User: What is the target?

Advisor: It is a carrier domain-containing protein from Methylocystis, possibly just one domain of it.

User: The target sequence is: MFGAIRQIIESEVQLAVPAAHLTPRANLYDLGLTSFDAIRLLVAVERTFRVELPREALRRETMATMEAIARTVKALRTLEFREVERRLAA

The starting minibinder, 92 residues long, is: SVEEIVKKIIVQHMKNYLRKEAGKDADSPESKRRIKEILELLEDVSPEEVKKFLKRLKKNHPEELKEKAKKVAEKNGKTYEEAMKLVLEAVQ

This is the structural model for those sequences.
């Protein structure tokens, strides 16, 4: 997952360091990410991982680190999978 | 004010970007609501971020900047040249 997130960052935005040098907890805003870049990342994340961020996930903090992005995507995929299982089990 | 005009130009640019990404569904009520929610991330944008974005927009998408400035100028009763001059002076 972090490999895909690095690819998105490298292709969509320009930061003070190369995407290959990012650690999962490095704050992207401290490295030059703007609110406009965050929107670009949001769109690319949704497209790449085939998720739709709910309103409560549309916050600056969601795009603040690669770890936060990955956590959000995993949570959304987990909720979607469990909902399908519940409907099939009924 | 010049800051309001500049912010409107940028918000419209990002709205068009989001509509382009939505594709055929851009005019659906669901897409319009989503785009509005995403654009709310720009409500607290600082003047410094606005200037940085304008410089990037002028460099990377000069024709789109011109088109957006014309539309904003028309809504505010200014000529395109007046609006663009104010925008560029604010960016410096």
């Amino acid at each position: 997952m972090f490999g895909a997130i690095r690819q998105i960052i490298e292709s969509e935005v320009q930061l003070a360091v190369p995407a290959a040098h990012l650690t999962p907890r490095a704050n992207l805003y401290d490295l030059g990410l703007t609110s406009f870049d965050a929107i670009r990342l949001l769109v690319a994340v949704e497209r790449t991982f085939r998720v739709e961020l709910p309103r409560e996930a549309l916050r600056r903090e969601t795009m603040a680190t690669m770890e936060a992005i990955a956590r959000t995507v995993k949570a959304l995929r987990t909720l979607e999978f469990r909902e399908v299982e519940r409907r099939l089990a009924a | 004010s010049v800051e309001e005009i500049v912010k409107k130009i940028i918000v419209q640019h990002m709205k068009n970007y989001l509509r382009k990404e939505a594709g055929k569904d851009a005019d659906s009520p669901e897409s319009k609501r989503r785009i509005k929610e995403i654009l709310e991330l720009l409500e607290d944008v600082s003047p410094e971020e606005v200037k940085k974005f304008l410089k990037r927009l002028k460099k990377n998408h000069p024709e789109e900047l011109k088109e957006k400035a014309k539309k904003v100028a028309e809504k505010n009763g200014k000529t395109y040249e007046e609006a663009m001059k104010l925008v560029l002076e604010a960016v410096q």

Where do they meet?

Advisor: At a mostly helical site. The target offers hydrophobic Phe36, Ile39, Leu42, Val43 and Leu58, alongside charged Asp37, Arg40, Glu46, Arg47 and Arg55. All structures and outcomes here are computed predictions, not measurements. Each design makes replacements in the template, the best binder so far, and is compared with it.

User: Binder Glu21, in helix 1, touches target Val43 and forms a salt bridge with Arg47. True or false: E21S strengthens predicted binding.

Advisor: False; predicted binding is essentially unchanged. Serine only grazes Val43 and loses the bridge, which suggests that this charge pair contributes little.

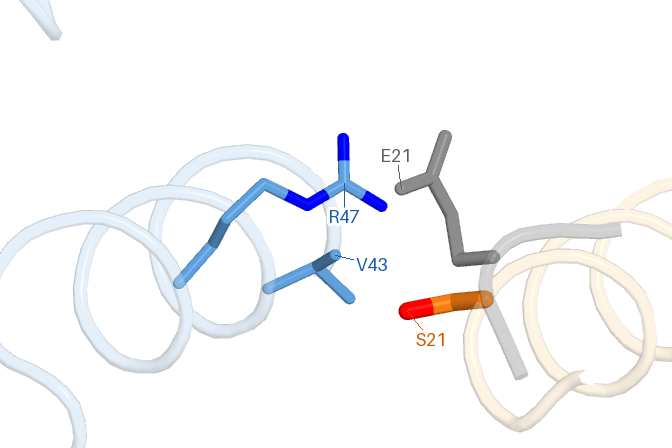
E21S beside target Val43 and Arg47, with the old side chain gray, the new one orange and target residues blue. Dashes in these pictures mark polar contacts in a single prediction; only those that persist from model to model count as bonds in the text.

User: Binder Lys68, in helix 4, has no lasting target contact. Does K68A leave predicted binding unchanged?

Advisor: No, predicted binding goes up, and K68A enters the template. Alanine makes no lasting contact either, so the contacts do not explain the gain.

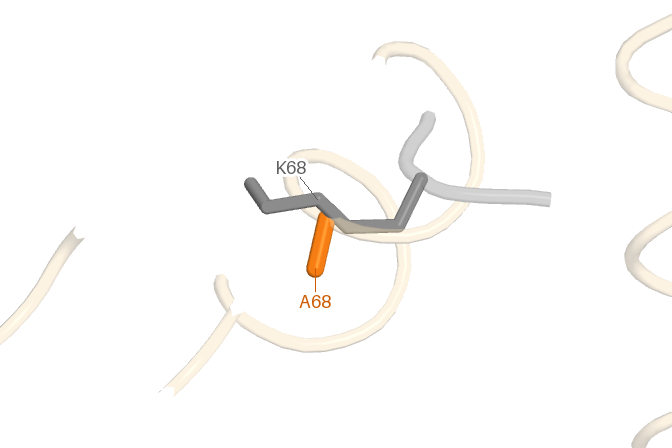
K68A, with no target residue near enough to draw.

User: Binder Leu41, in helix 2, touches target Arg59. Binder Glu49, in helix 3, lies against target Thr34 and hydrogen-bonds to Ser35. How does L41F with E49D stack up against the template?

Advisor: Behind it in predicted binding. Phe41 spreads across target Ala38, Ile39, Leu42, Leu58, Arg59 and Arg60, while the shorter Asp49 loses the hydrogen bonds and binder Lys52 leaves target Thr34. Ring crowding or lost polar contacts could be responsible.

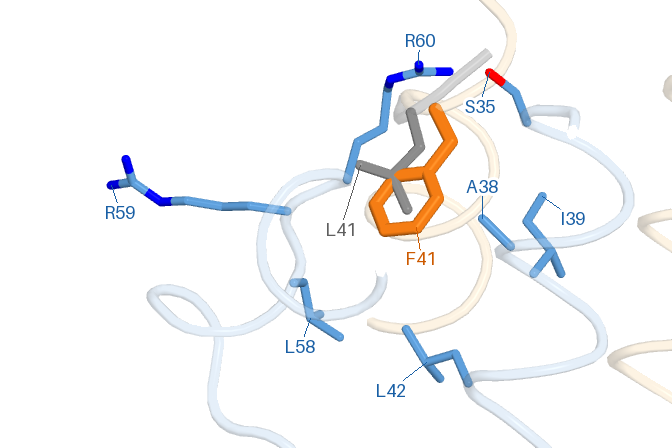
L41F among target residues including Ile39, Leu58 and Arg59.

User: Binder Ile38, in helix 2, touches target Ile39 and Leu58, and binder Phe53, in helix 3, meets target Phe36. True or false: I38L with F53E strengthens predicted binding.

Advisor: True, predicted binding improves, and both join the template. Leu38 settles against target Leu42 and Leu58. Glu53 keeps the Phe36 contact and forms a salt bridge with target Arg40, although it sits near the like-charged Asp37, which loses its bridge to binder Arg56. Better hydrophobic fit, the new charge pair or both may account for the gain.

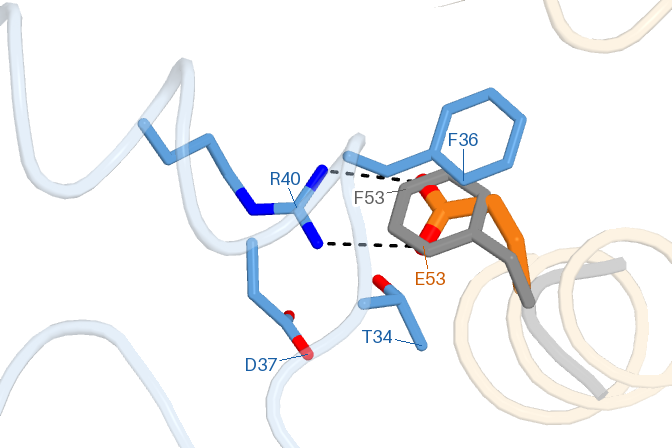
F53E with target Thr34, Phe36, Asp37 and Arg40.

User: Binder Glu21 still meets target Val43 and Arg47. Does E21D leave predicted binding unchanged?

Advisor: Yes, it is predicted to be about the same, so Glu21 stays. Aspartate retains the Val43 contact and the salt bridge, so a shorter acid apparently reaches well enough.

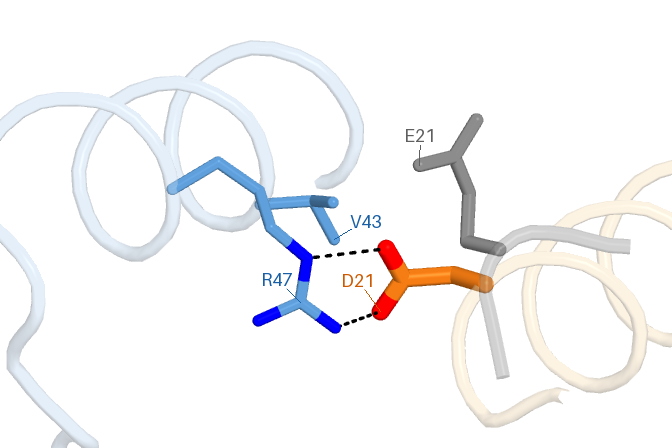
E21D beside target Val43 and Arg47.

User: In helix 2, binder Arg34 pairs with target Glu46, hydrogen-bonds to the Leu53 backbone and touches Leu58. Binder Leu42 rests on target Ser35, Phe36 and Ile39. How does R34K with L42F compare with the template?

Advisor: It falls behind in predicted binding. Lys34 keeps only the Glu46 bridge. Phe42 leaves target Phe36 and adds Ala38 and Arg60, while binder Leu38 loses target Leu58. Lysine may miss arginine's broad hydrogen-bonding group, or the ring may fit poorly; this design cannot separate them.

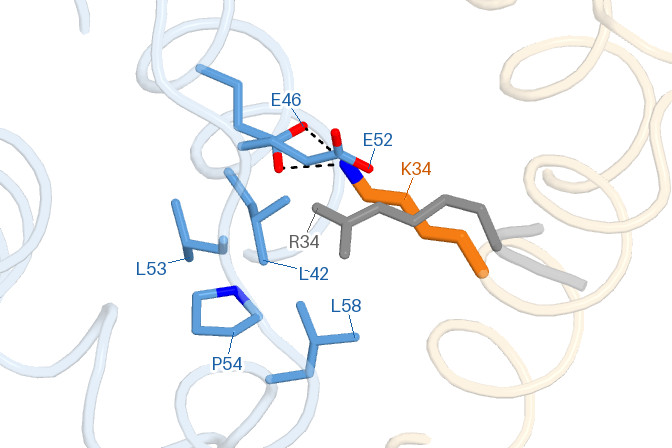
R34K with target residues including Glu46, Leu53 and Leu58.

User: In helix 1, binder Met14 touches target Phe36 and Ile39, and binder Tyr17 touches target Arg40. True or false: M14I with Y17W strengthens predicted binding.

Advisor: False; predicted binding hardly moves. Ile14 keeps methionine's partners, and Trp17 reaches target Val43 as well as Arg40, which loses contact with binder Arg56. Similar chemistry probably does a similar job.

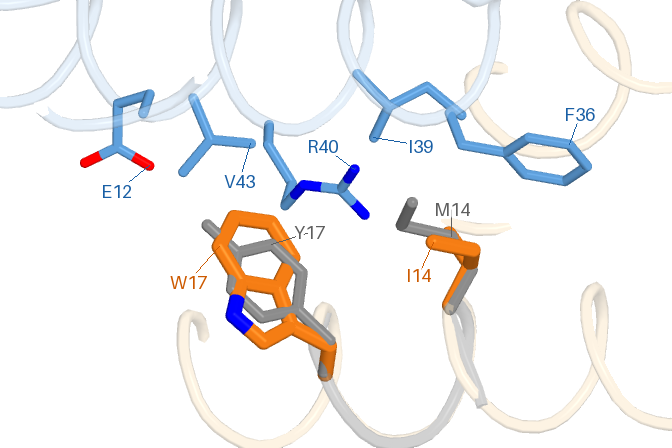
M14I and Y17W near target Phe36, Ile39, Arg40 and Val43.

User: Binder Glu40, in helix 2, has no persistent target contact in this template. Does E40A leave predicted binding unchanged?

Advisor: Yes, essentially unchanged in the prediction. Alanine does not engage the target either, so there seems little to lose by removing the acid.

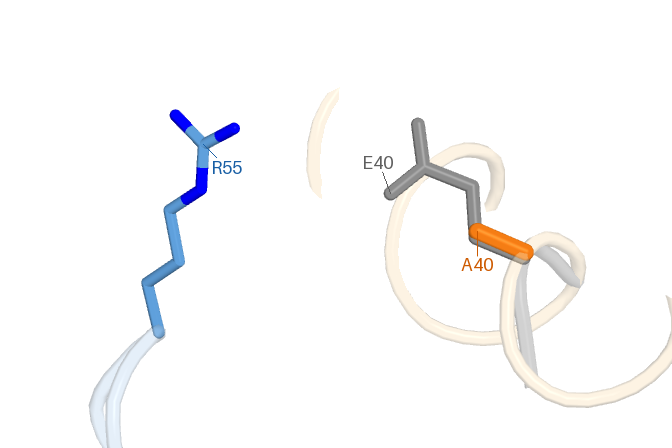
E40A near target Arg55.

User: Binder Leu18, in helix 1, rests against target Ile39. How does L18W stack up against the template?

Advisor: Far behind it in predicted binding. Trp18 still touches Ile39, but binder Tyr17, Glu21 and Leu38 lose their respective contacts with target Arg40, Val43 and Leu58. New contacts elsewhere, with target Glu52 and Phe36, do not compensate. The bulky indole probably pushes neighboring side chains off the target.

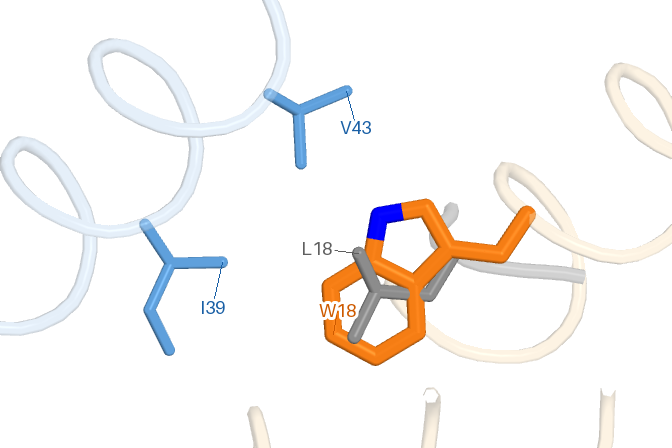
L18W beside target Ile39 and Val43.

User: In helix 1, binder Ile10 touches target Phe36, and binder Glu21 meets target Val43 and Arg47. True or false: I10A with E21R strengthens predicted binding.

Advisor: True, predicted binding improves, and the template takes both. Ala10 still touches Phe36, which binder Val50 now reaches too. Arg21 gives up Val43 and the salt bridge, leaving its positive charge near Arg47, while binder Glu30 no longer sits close to the like-charged target Glu52. A smaller residue might let the binder settle around Phe36, but neither replacement can be credited alone.

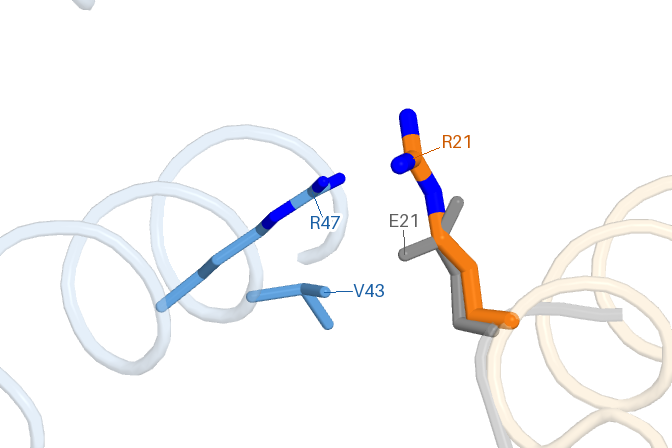
E21R beside target Val43 and Arg47.

User: In helix 3, binder Lys52 hydrogen-bonds to the target Gly32 backbone and touches Thr34. Binder Arg56 lies against target Arg40. Does K52N with R56N leave predicted binding unchanged?

Advisor: Yes, predicted binding holds steady. The asparagines only brush Thr34 and Arg40, and binder Glu49 gains a hydrogen bond to target Ser35. The lost contacts may be minor, or offset by reduced charge repulsion.

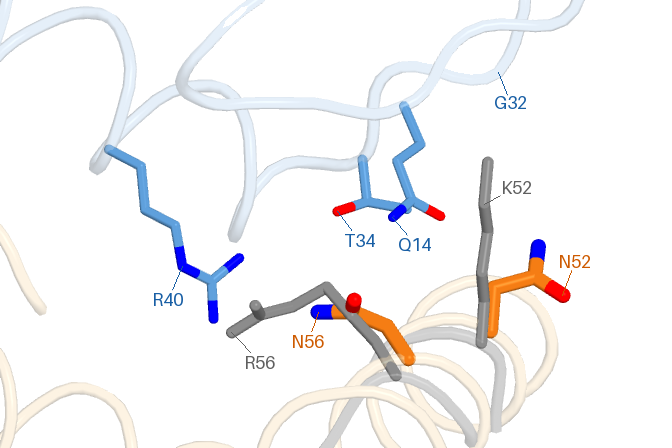
K52N and R56N with target Gln14, Gly32, Thr34 and Arg40.

User: Binder Val45, in the loop between helices 2 and 3, touches target Phe36. How does V45A compare with the template?

Advisor: Roughly level in predicted binding. Alanine still reaches Phe36, so valine's extra methyl groups appear dispensable.

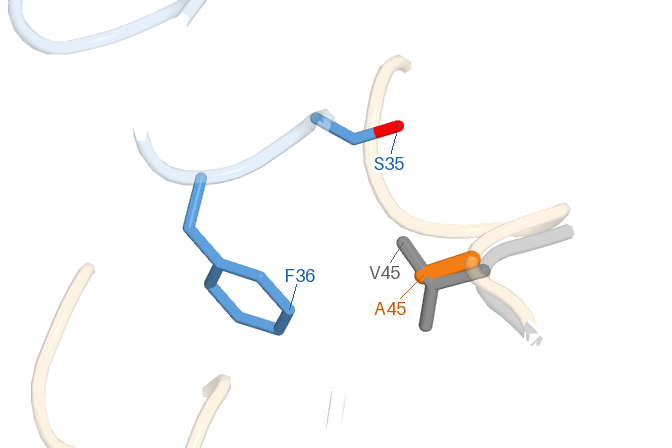
V45A beside target Ser35 and Phe36.

User: Binder Arg21 sits near target Arg47, and binder Glu37, in helix 2, forms a salt bridge with target Arg55. True or false: R21E with E37D strengthens predicted binding.

Advisor: False; predicted binding stays about the same. Glu21 regains target Val43 and the Arg47 bridge. Binder Asp37 holds Arg55, though binder Glu40 loses the bridge it makes there in this template. Such pairs may yield little because water competes for the charges.

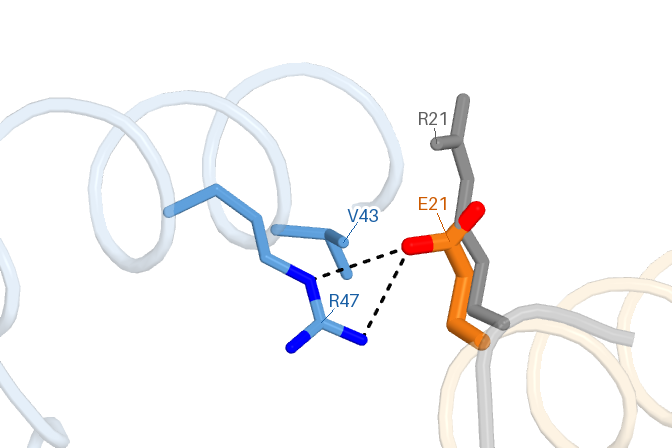
R21E beside target Val43 and Arg47.

User: Binder Glu40 pairs with target Arg55. Binder Glu49 touches target Thr34, hydrogen-bonds to the Ser35 backbone and pairs with Arg60. Does E40Q with E49F leave predicted binding unchanged?

Advisor: Yes, the prediction is much the same. Gln40 has no stable target partner, and Phe49 lies against Thr34 and Ser35 without the polar bonds. The ring's surface may make up for them.

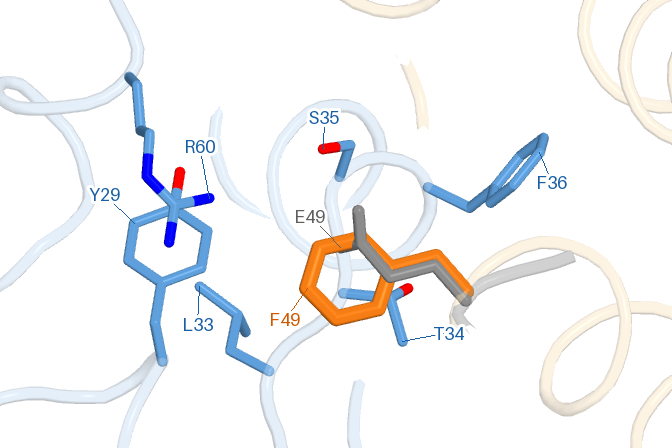
E49F among target residues including Thr34, Ser35 and Arg60.

User: With binder Glu40 bridging to target Arg55, and binder Leu42 on target Ser35, Phe36 and Ile39, how does E40L with L42A stack up against the template?

Advisor: About even in predicted binding. Leu40 loses the bridge, and Ala42 keeps only Phe36. However, binder Val11 now reaches Phe36, and the binder's Leu41 backbone hydrogen-bonds to Ser35, which may compensate.

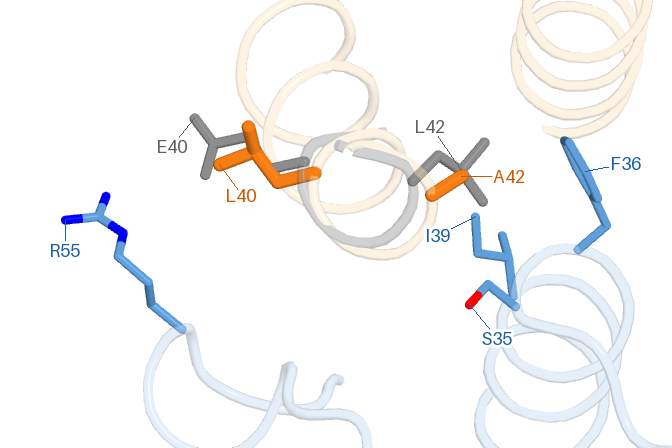
L42A and E40L with target Ser35, Phe36, Ile39 and Arg55.

User: Binder Arg21 faces target Arg47, and binder Val45 touches target Phe36. True or false: R21D with V45M strengthens predicted binding.

Advisor: False; predicted binding is essentially unchanged. Asp21 pairs with Arg47 and Met45 keeps Phe36, but binder Glu40 and Val50 lose target Arg55 and Phe36, respectively. Both replaced positions seem tolerant.

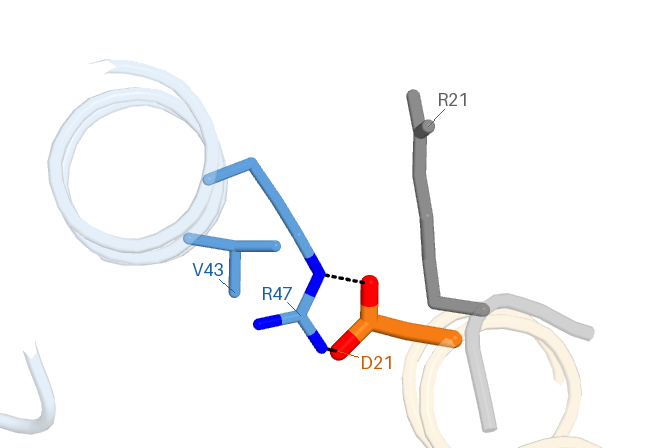
R21D beside target Val43 and Arg47.

User: Binder Met14 touches target Phe36, Ile39 and Arg40, and binder Leu38 meets target Leu42 and Leu58. Does M14A with L38F leave predicted binding unchanged?

Advisor: Yes, predicted binding is about level. Ala14 falls out of contact, while Phe38 keeps leucine's partners and adds target Val43. The larger ring may offset the lost methionine, or neither replacement may matter much.

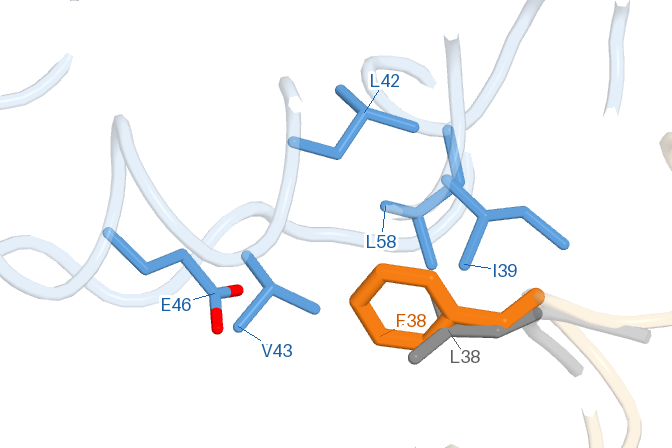
L38F with target Ile39, Leu42, Val43, Glu46 and Leu58.

User: Which design is best overall?

Advisor: The template carrying I10A, E21R, I38L, F53E and K68A. Its predicted binding is far better than the starting design's, and its interface is modelled with confidence.

Its sequence is: SVEEIVKKIAVQHMKNYLRKRAGKDADSPESKRRIKELLELLEDVSPEEVKKELKRLKKNHPEELKEAAKKVAEKNGKTYEEAMKLVLEAVQ

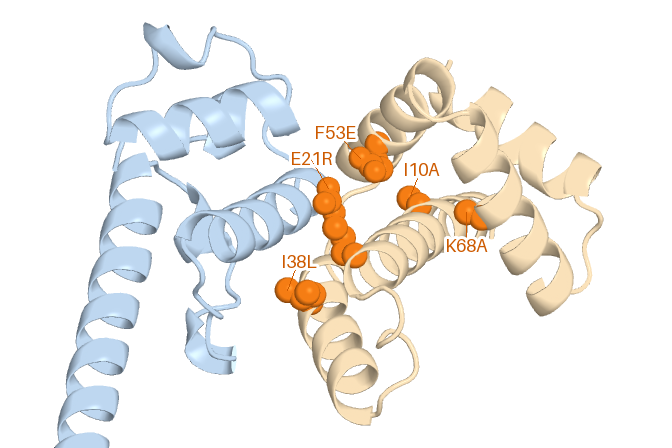
The whole final complex, with the target pale blue, the binder pale orange and side chains that differ from the start as orange spheres.

User: What does this target want from a binder?

Advisor: The predictions favor closely fitted, small to medium hydrophobic side chains. Binder Ala10, Met14, Leu18, Leu41, Leu42, Val45 and Val50 cover target Phe36 and Ile39, while binder Leu38 meets target Leu42 and Leu58.

Around that patch, the favored design sets binder Arg34 against target Glu46 and the Leu53 backbone, an acid at binder position 37 against target Arg55, and binder Glu53 against target Arg40, though their separate contributions are unresolved. Alanine is favored over lysine at binder position 68, away from the interface. Binder positions 21, 40 and 45 accept varied side chains, so an extra salt bridge need not help.

Above all, the predictions argue against tryptophan at binder position 18. They also disfavor L41F with E49D, and R34K with L42F. Larger rings are tolerated at binder positions 17, 38 and 49 alongside their partner replacements, so room for bulk seems to depend on the position.